Scientist: The target is an RNA polymerase sigma factor, possibly just one domain: MPCLLDTNSFKNDLLKELPHLRGFARFLCKNTTLADDLVQETVVRALRAQDQFVENTSLKAWLFTIQRNIFYEQKRRSSREETVFQDYEKSQSEPTRNNNQNARDAITDLSSFLWELPDTLREAIILVGAQELSYEDAAAVCNVPIGTIKARVSRARAQLAELAKEHSII

The starting design is a 76-residue minibinder: MLSSSELRRKALVALLKVLINGIKSEEEVEEVFKEHAPEIYEVMKAKGRPIHEAFLMMQSGEFEEIIEEAARRARR

Predicted starting complex, target first:
């Protein structure tokens, strides 16, 4: 009889985090296909490195750290090898929208609001606000001091409030 | 006479208020949705989905099923 039920505790916890990994990946990658690939590679690396996970720490933060590292590794590698061609492909992978009259001139969904933010502010508010990491865990994921994450979250909230007012949402 | 478009806007308002005001607890997030998008809250509750999953479902496209169901319920 296989003993995977006990060793599956990590895999079951990882499966519970998949929606969160997809959500964070989609804020790192505007292209949904690239985001899905990033999630897949995150899972593979996490499974290979599961013995490095420290029990009684945040699995979500550990997984986000892995995912963020993979993203920036691939971005650095891609920039050196495929700089011009990859930029053209990224600019051409815009999704088609059925009701795009409003989408062109107005922000109508949360993702569009978040993409108006600078990258570092968007990352911080997603980790702390949407993914509910502690400031300490978010700082560890981003490899910055905790005061930096607190400042980024504060600024992200202010800018979101301004955007919401400008678009007559709030 | 709540359309899917109106329900999508109500959900957006609720999500933005959660993020802007730093609301973290499931109970407080539920109260924001009960106030601004009760139709969405009731469908999520009926499906056994925590309201926090609304953030992730909006990204995945799964949220459209929630909105469509809420619209169907609201037409009574």
């Amino acid at each position: 009889m296989p003993c995977l039920l006990d060793t599956n505790s990590f895999k079951n916890d990882l499966l519970k985090e998949l929606p969160h990994l997809r959500g964070f990946a989609r804020f790192l990658c505007k292209n949904t296909t690239l985001a899905d690939d990033l999630v897949q590679e995150t899972v593979v690396r996490a499974l290979r490195a599961q013995d490095q996970f420290v029990e009684n720490t945040s699995l979500k933060a550990w997984l986000f750290t892995i995912q963020r590292n993979i993203f920036y590794e691939q971005k650095r590698r891609s920039s050196r090898e495929e700089t011009v061609f990859q930029d053209y492909e990224k600019s051409q992978s815009e999704p088609t929208r059925n009701n795009n009259q409003n989408a062109r001139d107005a922000i109508t969904d949360l993702s569009s609001f978040l993409w108006e933010l600078p990258d570092t502010l968007r990352e911080a508010i997603i980790l702390v606000g949407a993914q509910e990491l502690s400031y300490e865990d978010a700082a560890a994921v981003c490899n910055v001091p905790i005061g930096t994450i607190k400042a980024r979250v504060s600024r992200a909230r202010a800018q979101l409030a301004e955007l919401a007012k400008e678009h007559s949402i709030i | 006479m709540l359309s899917s478009s109106e329900l999508r806007r109500k959900a957006l308002v609720a999500l933005l208020k959660v993020l802007i005001n730093g609301i973290k607890s499931e109970e407080e997030v539920e109260e924001v949705f009960k106030e601004h998008a009760p139709e969405i809250y009731e469908v999520m509750k009926a499906k056994g989905r925590p309201i926090h999953e609304a953030f992730l479902m909006m990204q995945s496209g799964e949220f459209e099923e929630i909105i469509e169901e809420a619209a169907r319920r609201a037409r009574r």

Where do they meet?

Colleague: On a mostly helical surface. Binder helix 1 lies against target Leu110, Phe113, Leu160 and Ile169, while helix 4 reaches target Pro19, Arg26, Ala130 and Glu132. All structures and binding effects here are computed and would need experimental confirmation.

Scientist: How should a binder mutant with L15Q and S25P rank against the start?

Colleague: Above it, by prediction, so it becomes the running best. Gln15 in helix 1 rests on target Leu110, as leucine did, and loop position 25 has no steady target contact either way. Proline may stiffen the loop, but the contacts don't explain the gain, and neither mutation can be credited alone.

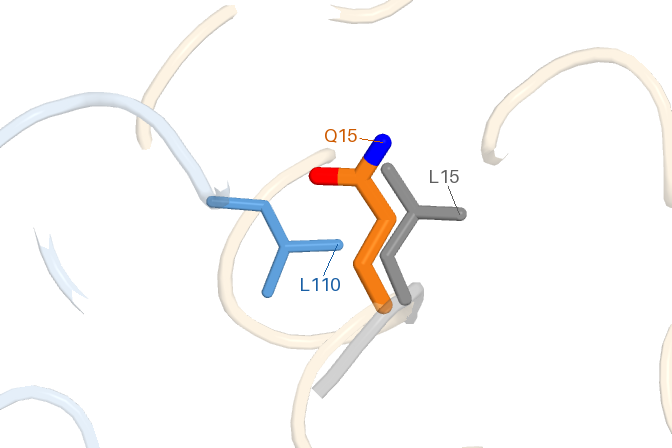
L15Q beside target Leu110, with the old side chain gray, the new one orange and target residues blue. Dashes in these pictures mark polar contacts in a single prediction; a bond that most other predictions lack is treated as absent in the text.

Scientist: Does adding K17L with Q59M strengthen or weaken the complex?

Colleague: Neither, as modelled, so the running best stands. Leu17 settles against target Ile170, which lysine only grazed. In helix 4, position 59 trades target Arg26 and Ser111 for Gly23, Phe27 and Ala130. These greasier contacts bring no evident net benefit.

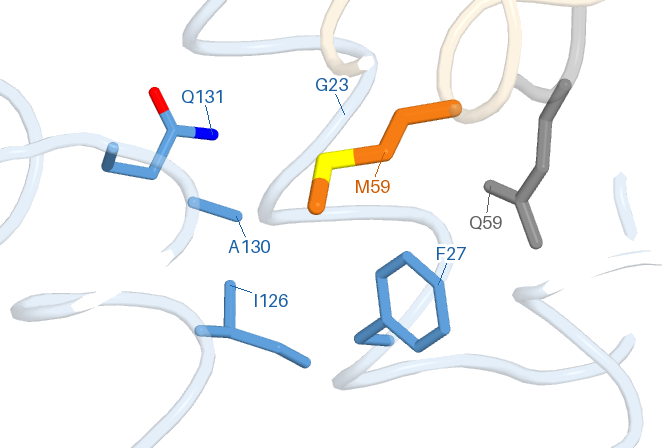
Q59M among target Gly23, Phe27, Ile126, Ala130 and Gln131, with the old binder overlaid on the new pose.

Scientist: What is your best estimate of how E26S affects binding?

Colleague: It weakens it, by this estimate. Glu26 in binder helix 2 has no steady target contact, whereas serine hydrogen-bonds to target Glu132 through both backbone and side chain. Binder Gln59 also leaves target Arg26, but the cause of the decline is unclear.

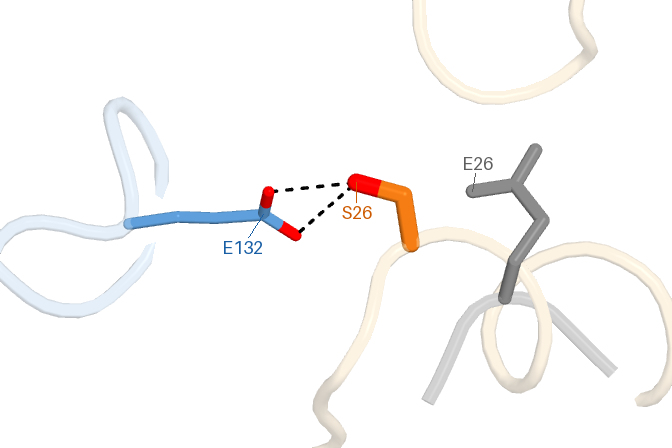
E26S beside target Glu132.

Scientist: With S60L, would the complex be more or less stable?

Colleague: More stable, the prediction says, and it joins the running best. Ser60 in helix 4 only brushes target Arg26. Leucine lies against target Pro19 and Arg22, and its backbone hydrogen-bonds to Arg26. The proline ring and arginine's carbon stem probably offer a good nonpolar seat. Nearby, binder Met58 gains contact with target Ser111, and binder Gln59 with target Gly23.

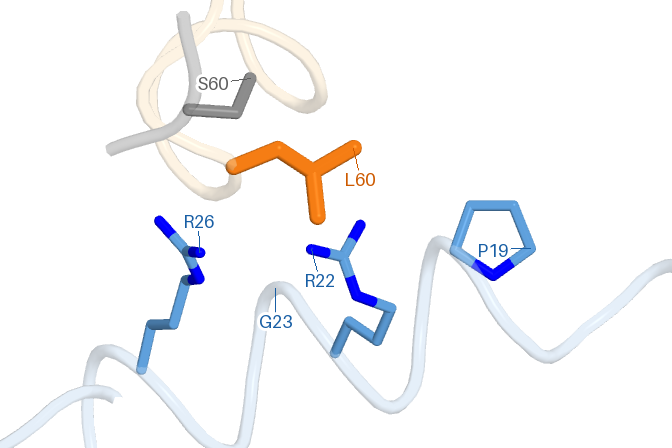
S60L with target Pro19, Arg22, Gly23 and Arg26.

Scientist: Are R8W and G22S likely to reinforce the interaction?

Colleague: No, they are predicted to undermine it severely. In helix 1, Trp8 keeps arginine's contact with target Ile107 and adds Ala103 and Ala106. Ser22 hydrogen-bonds to target Arg157, which glycine scarcely reached. Added contacts don't explain the loss; perhaps the binder loop needs glycine's flexibility, though either mutation could be responsible.

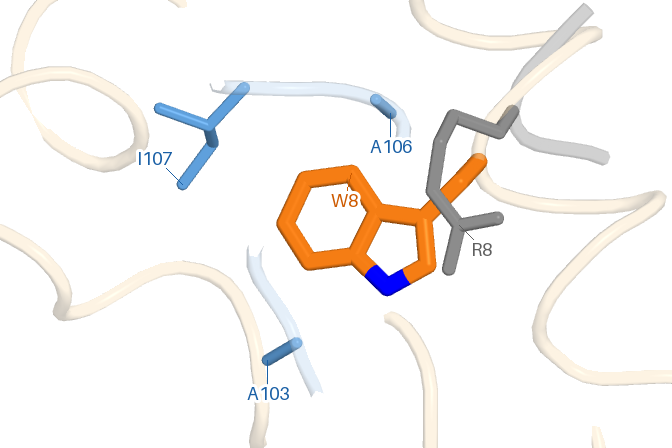
R8W with target Ala103, Ala106 and Ile107.

Scientist: Will the target be bound less tightly after L60N?

Colleague: Yes, less tightly, as computed. Asparagine keeps the contact with target Arg22 and the backbone bond to Arg26 but loses Pro19, while binder Met58 loses target Leu114. Since asparagine is close to leucine in size, nonpolar character seems to matter here.

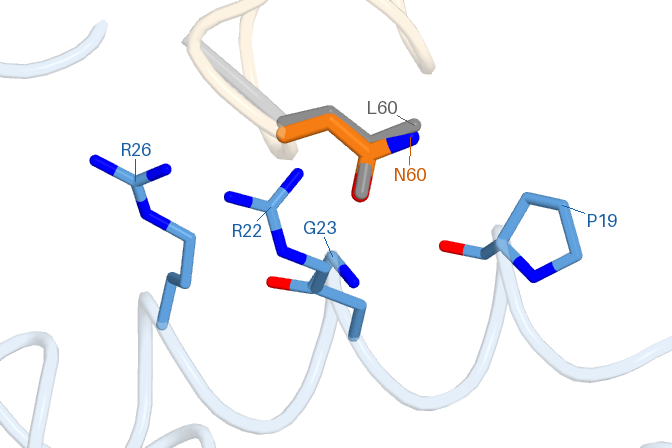
L60N with target Pro19, Arg22, Gly23 and Arg26.

Scientist: Where does Q59M with L60S rank against the running best?

Colleague: Far below it, by prediction. Gln59 touches target Gly23 and Phe27 and hydrogen-bonds to Gln131; methionine moves to target Leu110 and Ala130. Ser60 keeps the backbone bond but gives up target Pro19 and Arg22. That fits leucine's earlier benefit, although Met59 may contribute to the drop.

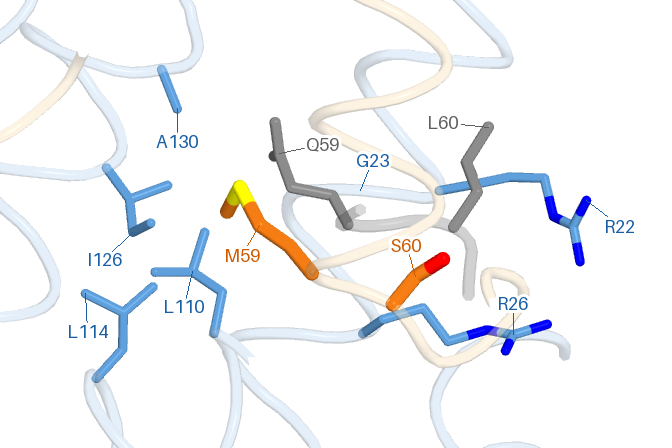
Q59M and L60S with target Arg22, Gly23, Arg26, Leu110, Leu114, Ile126 and Ala130.

Scientist: Do R8N and M58I strengthen or weaken the complex?

Colleague: They are predicted to do neither, and aren't kept. Position 8 swaps packing against target Ile107 for a hydrogen bond to the Thr108 backbone. In helix 4, Met58 spans target Phe27, Leu110, Ser111 and Leu114, while the shorter isoleucine reaches only Leu110. Both mutations may be tolerated, or their effects may cancel.

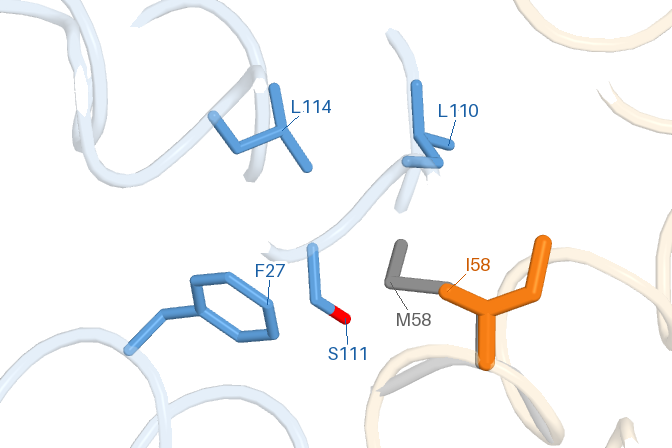
M58I with target Phe27, Leu110, Ser111 and Leu114.

Scientist: Would you estimate that R9Y with H52N strengthens, weakens or preserves binding?

Colleague: Preserves it, by this estimate, leaving the running best unchanged. Tyr9 in helix 1 shifts arginine's hydrogen bond from the backbone of target Ser168 to that of Ile169. Asn52 in helix 4 loses histidine's packing against target Glu132 but still hydrogen-bonds to it. Each replacement plausibly does much the same job.

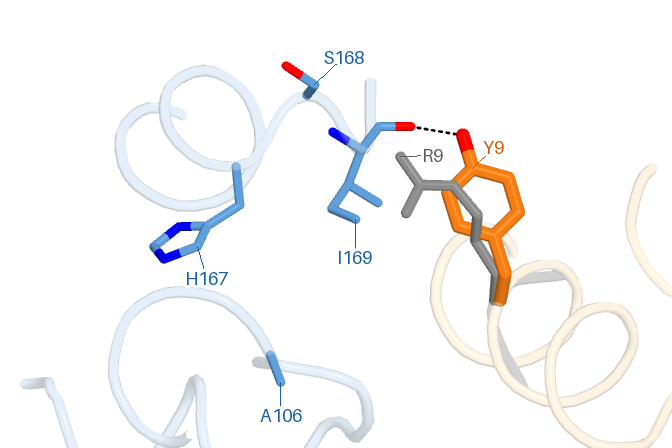
R9Y with target Ala106, His167, Ser168 and Ile169.

Scientist: If H52R went in, would the complex be more or less stable?

Colleague: About equally stable in the model, so histidine stays. Arginine replaces the hydrogen bond to target Glu132 with a salt bridge and bonds to the target's Gly129 backbone. The cost of desolvating and ordering a long charged side chain may offset those gains.

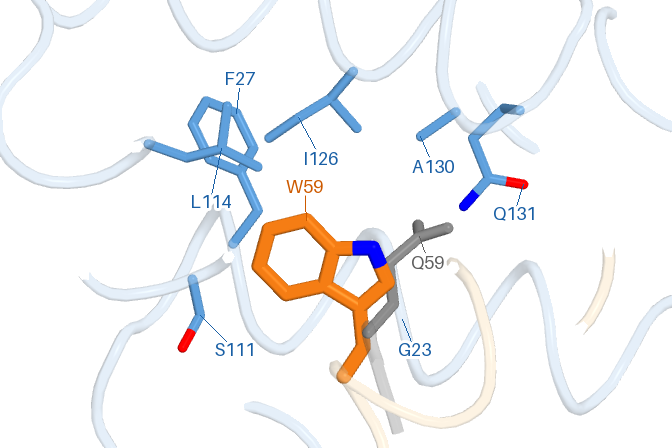
Q59W with target Gly23, Phe27, Ser111, Leu114, Ile126, Ala130 and Gln131.

Scientist: Is the interaction likely to be reinforced by S5F with Q59W, the mutant that comes just before H52R, on the same running best?

Colleague: No, it is predicted to be undermined. Ser5 in helix 1 grazes target Ile107, whereas phenylalanine rests on Thr108. Trp59 reaches target Ser111, Leu114 and Ile126 but loses Phe27 and the Gln131 hydrogen bond. Binder Met58 and Leu60 also lose contacts, suggesting crowding, though neither mutation is isolated. By comparison, H52R leaves its neighbours' contacts intact.

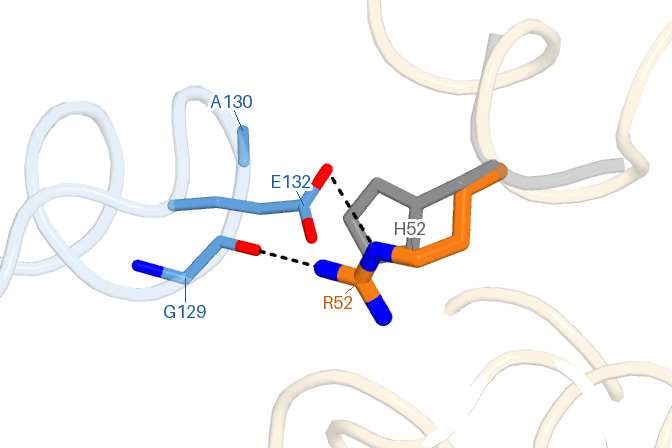
H52R with target Gly129, Ala130 and Glu132.

Scientist: Will the target be bound less tightly after Q59M alone?

Colleague: No, about equally tightly, as modelled, and glutamine stays. Methionine retains target Gly23 and Phe27, and packing against Ile126, Ala130 and Gln131 apparently compensates for the lost hydrogen bond. This points to the removal of binder Leu60 as the main trouble when Q59M accompanies L60S.

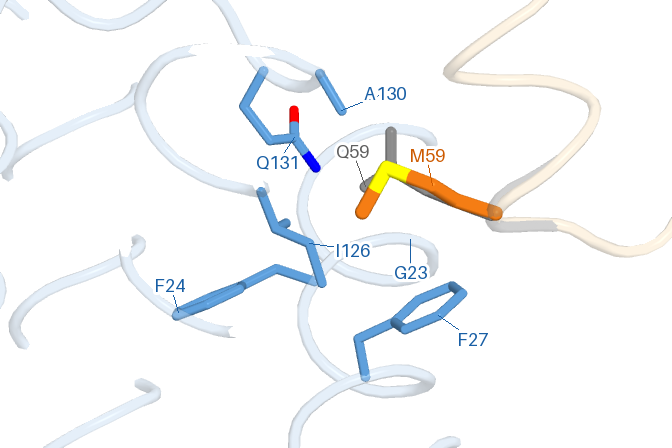
Q59M with target Gly23, Phe24, Phe27, Ile126, Ala130 and Gln131.

Scientist: How should the L16W mutant rank against the running best?

Colleague: Far below it in predicted binding. Leu16 in helix 1 nestles among target Leu110, Phe113 and Ile169. Tryptophan loses Ile169 and extends to target Leu160, Leu163 and Ala164. It touches more, but is probably too bulky to sit comfortably in this hydrophobic patch.

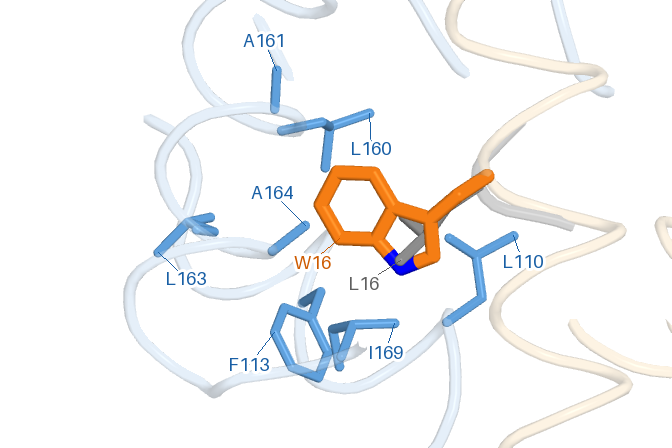
L16W with target Leu110, Phe113, Leu160, Ala161, Leu163, Ala164 and Ile169.

Scientist: Do H52K and F55L strengthen or weaken the complex?

Colleague: They weaken it, by prediction. Lys52 forms a salt bridge with target Glu132 in place of histidine's hydrogen bond and packing. In helix 4, Phe55 bridges target Leu110 and Ala130, but leucine reaches only Ala130. Losing the ring's reach is a plausible cause, though lysine may share the blame.

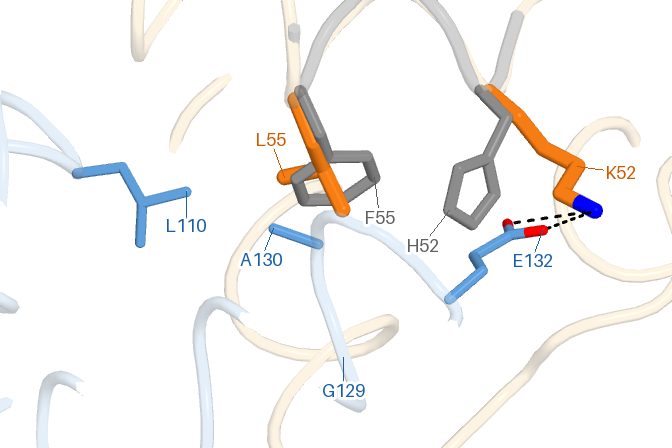
H52K and F55L with target Leu110, Gly129, Ala130 and Glu132.

Scientist: What is your estimate for binding with L56F and M58R?

Colleague: Greatly weakened, by this estimate. Position 56 leaves target Pro19 and His20 for Ala130 and Gln131. Arg58 abandons methionine's largely nonpolar patch for a salt bridge with target Asp109. Binder Gln59 and Leu60 lose their hydrogen bonds too, so the pair seems to unseat helix 4.

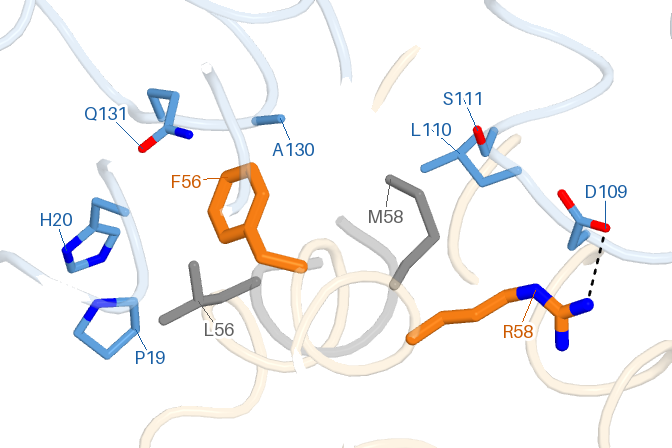
L56F and M58R with target Pro19, His20, Asp109, Leu110, Ser111, Ala130 and Gln131.

Scientist: Which design is best overall?

Colleague: The one carrying L15Q, S25P and S60L, predicted to bind far better than the start, with a confidently modelled interface: MLSSSELRRKALVAQLKVLINGIKPEEEVEEVFKEHAPEIYEVMKAKGRPIHEAFLMMQLGEFEEIIEEAARRARR

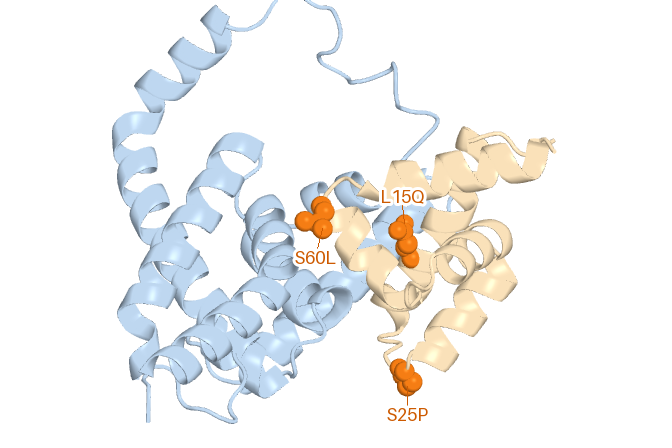
The final complex, with the target pale blue, the binder pale orange and the L15Q, S25P and S60L side chains as orange spheres.

Scientist: So what does this target want from a binder?

Colleague: The predictions favor well-fitted nonpolar side chains on two helices. In helix 1, binder Leu12, Leu16, Leu19 and Ile20 cover the surface around target Leu110, Phe113, Leu160 and Ile169. In helix 4, binder Phe55 and Met58 also meet target Leu110, while binder Leu56 and Leu60 cover target Pro19. Leucine at 60, rather than serine or asparagine, is the clearest single gain; Gln15 and Pro25 are supported only as a pair.

Binder position 52 accepts histidine or arginine facing target Glu132, and position 59 accepts glutamine or methionine. The predictions disfavor tryptophan at 16, serine at 26, the R8W and G22S pair, and combinations that disturb helix 4's packing. Extra contacts or salt bridges alone don't ensure tighter predicted binding.